Student: The target is a DUF1697 domain-containing protein from Kordiimonadales.

Target sequence: MTVWIALFRGINVGGNNIVPMKELRTLLEGIGFSGVQTYIQSGNAVFSSSETSAEKIRTLILKSVEEKFGFTTKIMMLQRDELEAAVSANPFPEGEADPKMLHLFFLGARPENTDLAVFDQWKKDSESIALIGDVFYLHAREGIGRSKTAERAERLLAVSATARNWRSSCKILELAQSV

Starting minibinder: MIKFSALEKNLLQEFQEMLETPDEDDDEDDKEGYKKYYQDFIAFYDKVKDDPLADEATLKFFQSFQQKFQKLLR

The predicted pose of the binder on its target:
Amino acid sequence: MTVWIALFRGINVGGNNIVPMKELRTLLEGIGFSGVQTYIQSGNAVFSSSETSAEKIRTLILKSVEEKFGFTTKIMMLQRDELEAAVSANPFPEGEADPKMLHLFFLGARPENTDLAVFDQWKKDSESIALIGDVFYLHAREGIGRSKTAERAERLLAVSATARNWRSSCKILELAQSV
Amino acid sequence: MIKFSALEKNLLQEFQEMLETPDEDDDEDDKEGYKKYYQDFIAFYDKVKDDPLADEATLKFFQSFQQKFQKLLR
Repeated sequence: MTVWIALFRGINVGGNNIVPMKELRTLLEGIGFSGVQTYIQSGNAVFSSSETSAEKIRTLILKSVEEKFGFTTKIMMLQRDELEAAVSANPFPEGEADPKMLHLFFLGARPENTDLAVFDQWKKDSESIALIGDVFYLHAREGIGRSKTAERAERLLAVSATARNWRSSCKILELAQSV
Repeated sequence: MIKFSALEKNLLQEFQEMLETPDEDDDEDDKEGYKKYYQDFIAFYDKVKDDPLADEATLKFFQSFQQKFQKLLR
């Protein structure tokens, strides 16, 4: 049995792509996943399965979501150990006291270009960035709502990214550890 | 219906994450952070109110968030 984490992107946003969390849990249980729990409306699901292929799990969930709700979404798949490693590797421990201003961008692929100097024209002096493994870390002391760094991360890294703040990342890991 | 940019979608997702499950201790320590997020939210909501593509579902979504922010900032 493997403990999986599915991070949805773009559901329940601005009245669009509506997925009630109870219905999402029921959908995941209907696929055959065990210990299904969800956290907040952005769609953070934890569950266990004997399946070891992230791609197979992603495909099953996406197909079921499209059949039930009529739209296509994106899902970042992580194993519990991957999220645990990402949390443990946090290069900005000062941001843990400011957990809504520290963000983890979970990347869909390994970036080919790891030179973060491409962010220099966009990054504010108040922001700190790091790329460790497949996670881009941003400590934006003034928030990310108007951060050009956050806005351009996918484009400059040339990979898809799903962002969660530090508080959410730790809560999702806690749920995954309780499965 | 309105199409939100990638940054706007991420911002809305963060508002949702902030509003749904604050720890009691986080609420006390994070009131200044909530005020900053509320300022960003109001600026965004003002833009949405003026958009001719804003439908009833979108406006109800933002009204729900505003009510949650106001409760947190009491």

Tutor: All structures and effects of sequence changes here are computed predictions, not measurements.

Student: Does F62L improve, impair or maintain binding?

Tutor: It likely impairs it, leaving no reliable pose. F62, in binder helix 3, has no consistent target contact, so contacts don't explain the loss.

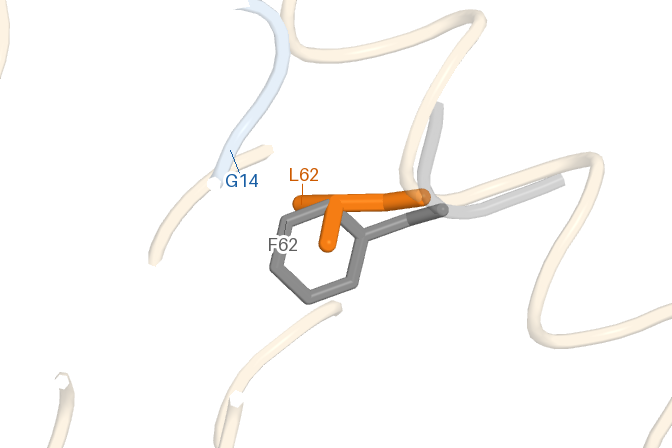
F62L near target G14, with the old side chain gray, the new one orange and target residues blue. Each close-up shows one of several predicted models, with close polar atoms joined by dashes; the text follows the consensus of the predictions, so the two can differ.

Student: Does L12E+K36V hold the target more tightly?

Tutor: Seemingly not; its predicted grip loosens greatly, with no convincing placement. L12 in helix 1 rests against target V13, a greasy partner ill suited to glutamate. K36 in helix 2 hydrogen-bonds to target E142's backbone, which valine's side chain cannot do. Either mutation could be responsible.

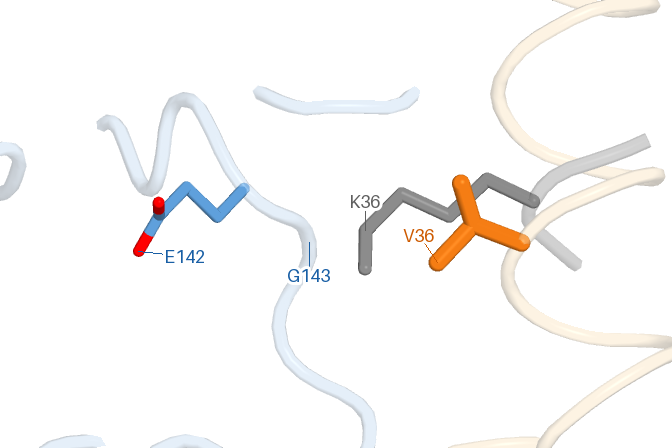
K36V beside target E142 and G143.

Student: Is A43D+T58S an improvement or a regression?

Tutor: A predicted regression, with the pose uncertain. A43 in helix 2 only grazes target R146, while T58 in helix 3 hydrogen-bonds to target G14's backbone. Serine keeps the hydroxyl but lacks a methyl that may steady it, though the aspartate could also be at fault.

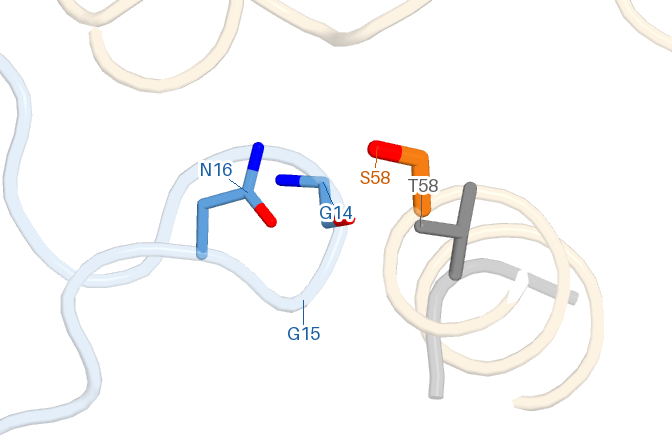
T58S beside target G14, G15 and N16.

Student: What do you estimate for E14L+F62R?

Tutor: It likely maintains binding, in a different pose. E14 in helix 1 brushes target H103 and I144, whereas leucine lies against target N12, I18 and Q41. R62, like F62, finds no lasting partner. The template stays.

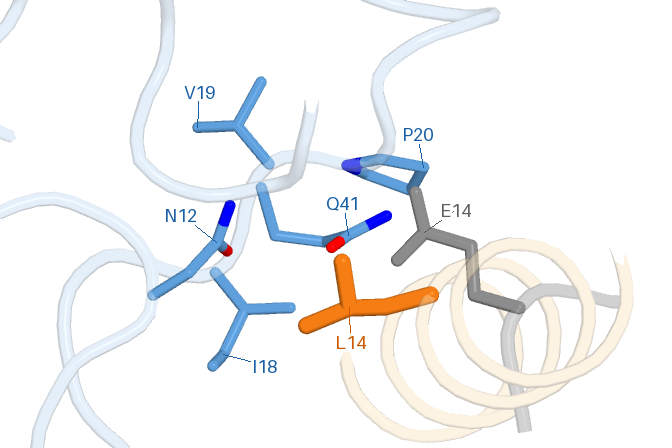
E14L with target N12, I18 and Q41.

Student: Does M1S+Q13E grip more tightly?

Tutor: Seemingly not; the predicted grip stays similar. Contact between the binder's first residue and target N16 fades. Position 13 in helix 1 trades packing against target S42 for glancing contacts, including R9 and R164. A new salt bridge from binder D30 to target R167 may compensate. Neither mutation is kept.

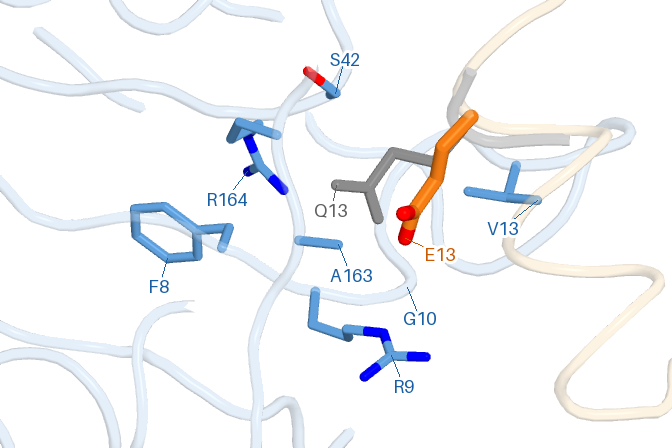
Q13E among target R9, G10, S42 and R164.

Student: Is M1R+L7F a step forward or back?

Tutor: A large predicted step forward. R1 hydrogen-bonds to target N16, which methionine only leaned on. In helix 1, F7 covers target A150 as well as leucine's partner E151, plausibly because the ring offers more surface. Binder N10 and Q13 also gain contacts. The mutations share the credit, and this candidate becomes the template.

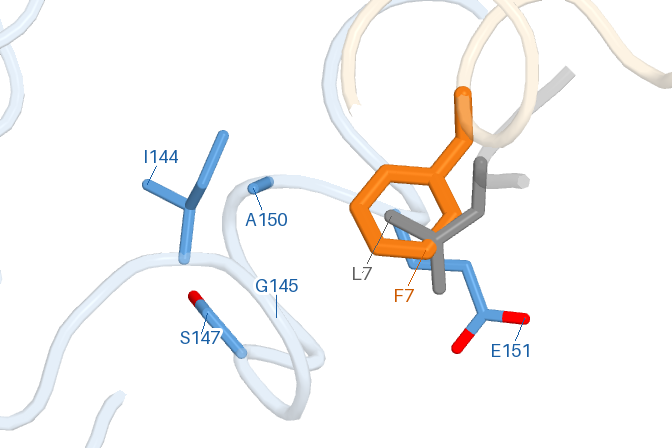
L7F beside target A150 and E151.

Student: How would Q13E+D40F affect binding?

Tutor: It likely impairs it severely, and no dependable pose emerges. Q13 now hydrogen-bonds to target G10's backbone, and glutamate lacks its amide donor. D40 in helix 2 forms a salt bridge with target R146, impossible for phenylalanine. Q13E was tolerated earlier, which points toward D40F, but that was on another template.

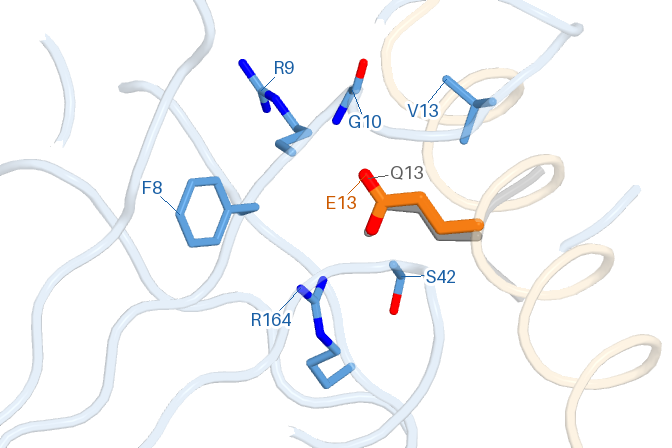
Q13E near target R9, G10 and S42.

Student: Does E17R+A43M hold on better?

Tutor: Seemingly not; the modelled hold is far weaker and the placement unresolved. E17 in helix 1 hydrogen-bonds to target N165 and S168 and pairs with R167. Reversing its charge probably brings repulsion, although methionine's added bulk near target R146 may contribute.

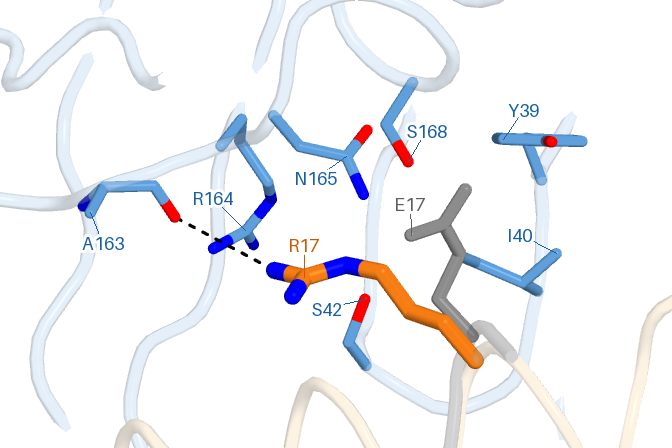
E17R facing target R164, N165 and S168.

Student: Is E14H+Y37W a gain or a loss?

Tutor: A large predicted loss, in another pose. E14 hydrogen-bonds to target H103 and N165, and Y37 in helix 2 to target K100's backbone. Those bonds vanish: histidine lands by target N12 and Q41, tryptophan by N12, G15 and I18. Either larger ring may fit the original site poorly.

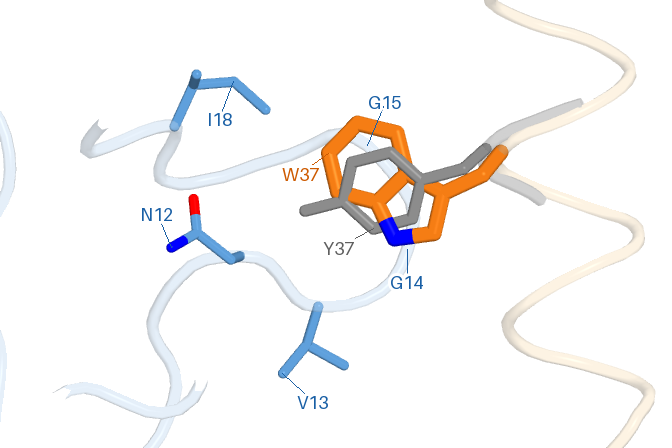
Y37W with target N12, G15 and I18.

Student: What is your estimate for E14D?

Tutor: It likely improves binding. Aspartate keeps the hydrogen bonds to target H103 and N165 and now touches I144. Binder N10 gains bonds to the backbone of target A161 and A163, although binder E17 loses its links to N165 and R167. The shorter acid may seat helix 1 more snugly. It joins the template.

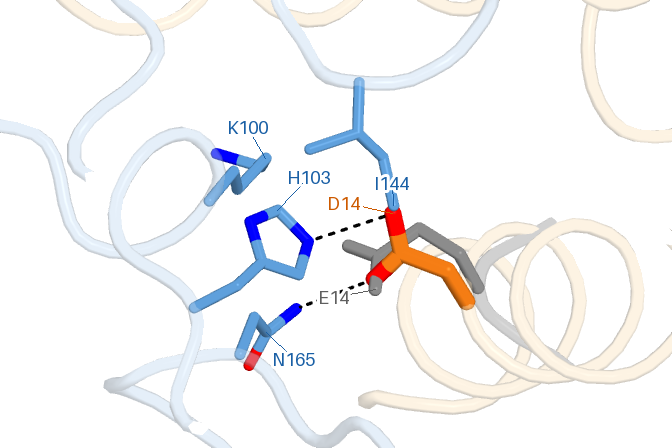
E14D beside target H103, I144 and N165.

Student: Does A6K+T21Q tighten the hold?

Tutor: Seemingly not; the predicted hold slackens sharply, without a trustworthy pose. A6 in helix 1 skims target R9 and E154, and T21, in the following loop, sits against target R167. Both replacements are longer and might crowd these spots, but their effects can't be separated.

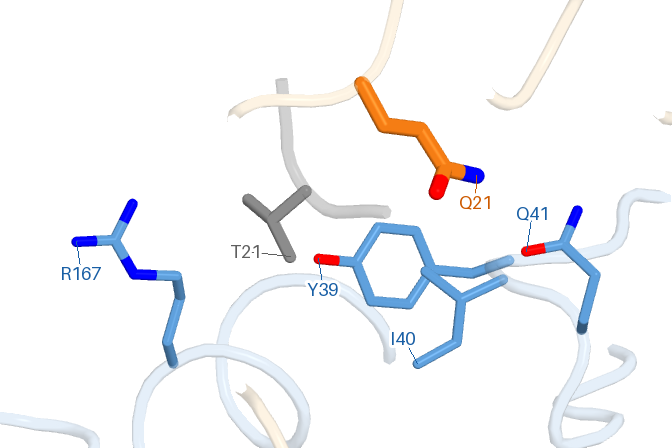
T21Q near target Y39, Q41 and R167.

Student: Is N10A an advance or a setback?

Tutor: A major predicted setback. Alanine cannot make the hydrogen bonds from this helix 1 position to the backbone of target A161 and A163. The pose shifts, A10 meets target P20, and binder K9, L12 and Q13 lose contacts. As the only mutation, it suggests that the asparagine holds the helix in register.

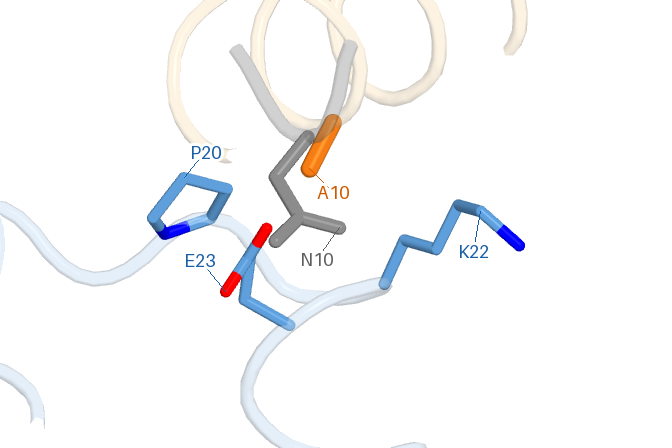
N10A with target P20, K22 and E23.

Student: Would Q13N help, harm or preserve binding?

Tutor: It likely helps. Glutamine hydrogen-bonds to the backbone of target F8, G10 and S42; asparagine keeps only the G10 bond and still touches S42. Yet binder K9, N10 and E17 gain packing against target R9, T162 and R164, respectively. The shorter amide may let its neighbours fit better. It enters the template.

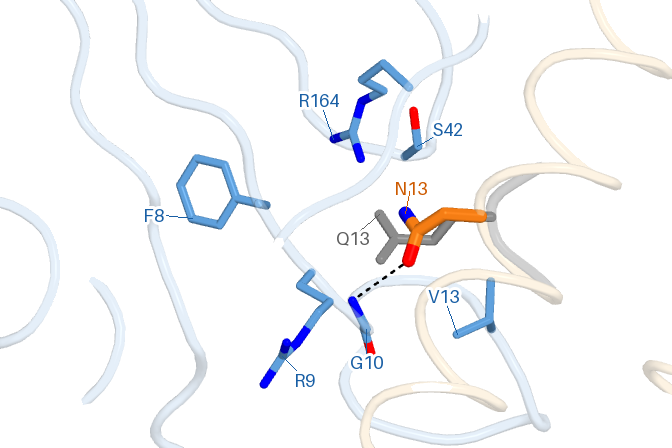
Q13N among target F8, G10 and S42.

Student: Does A6L+D40F cling more tightly?

Tutor: Seemingly not; it is predicted to be much looser. Leucine makes fuller contact with target R9 and E154, but binder N10 loses its bond to target A161. F40 still touches target G145, without aspartate's backbone bond there or its salt bridge to R146. Both candidates with D40F fare badly, implicating it without isolating it.

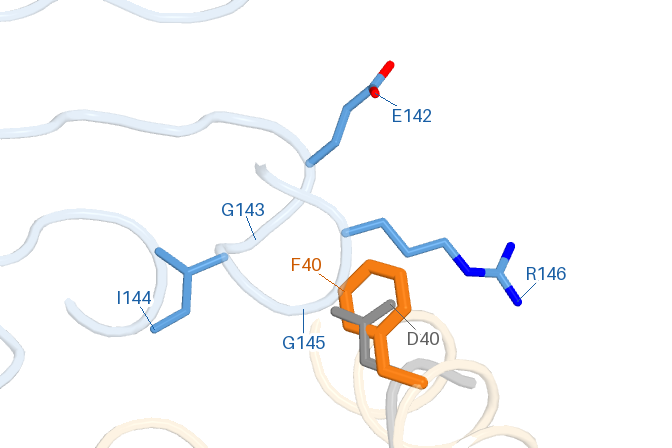
D40F beside target G145 and R146.

Student: Is F7E+E17Y an improvement or a regression?

Tutor: A steep predicted regression, with no well-defined pose. F7E replaces the ring on target A150 and E151 with an acid that may repel E151. E17Y removes the carboxylate that now bonds to target S42, N44 and S168 and pairs with R164. Either could account for it.

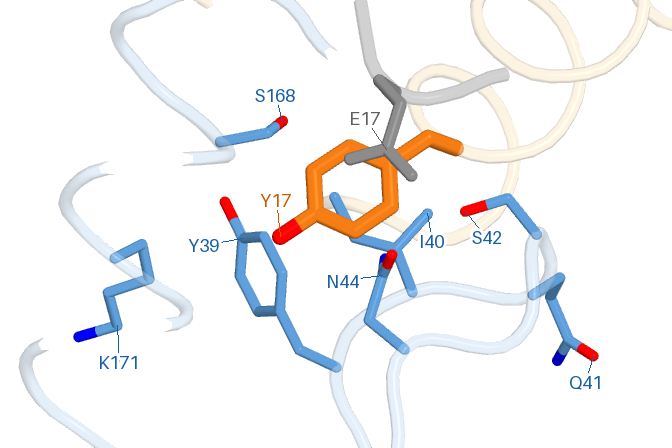
E17Y near target I40, S42, N44 and S168.

Student: Which design comes out best?

Tutor: The one carrying M1R+L7F+Q13N+E14D, predicted to bind far better than the start, with a confidently modelled interface.

Final sequence: RIKFSAFEKNLLNDFQEMLETPDEDDDEDDKEGYKKYYQDFIAFYDKVKDDPLADEATLKFFQSFQQKFQKLLR

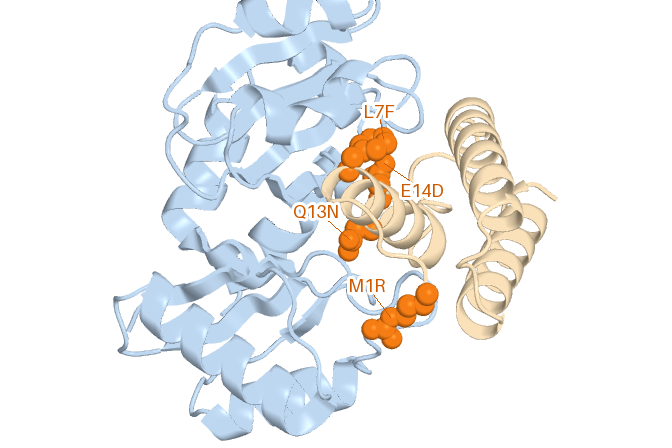
The final complex, with the target pale blue, the binder pale orange and the mutated side chains as orange spheres.

Student: So what does this target want from a binder?

Tutor: The predictions favor short polar side chains along helix 1: asparagine at 10 for the backbone of target A161 and A163, asparagine at 13 for target G10, and aspartate at 14 for target H103. These have the clearest support, each from a single mutation.

Paired mutations suggest arginine at 1 for target N16, an aromatic ring at 7 over target A150 and E151, and acids at 17 and 40 facing target R164 and R146. The model also retains binder L12 against target V13, and binder Y37 and T58 bonded to the backbone of target K100 and G14.

The predictions argue against removing the amide at 10 and, more tentatively, against replacing those acids, putting acids at 7 or 12, or enlarging 6. Even F62, without a steady target contact, is not safely assumed free to change.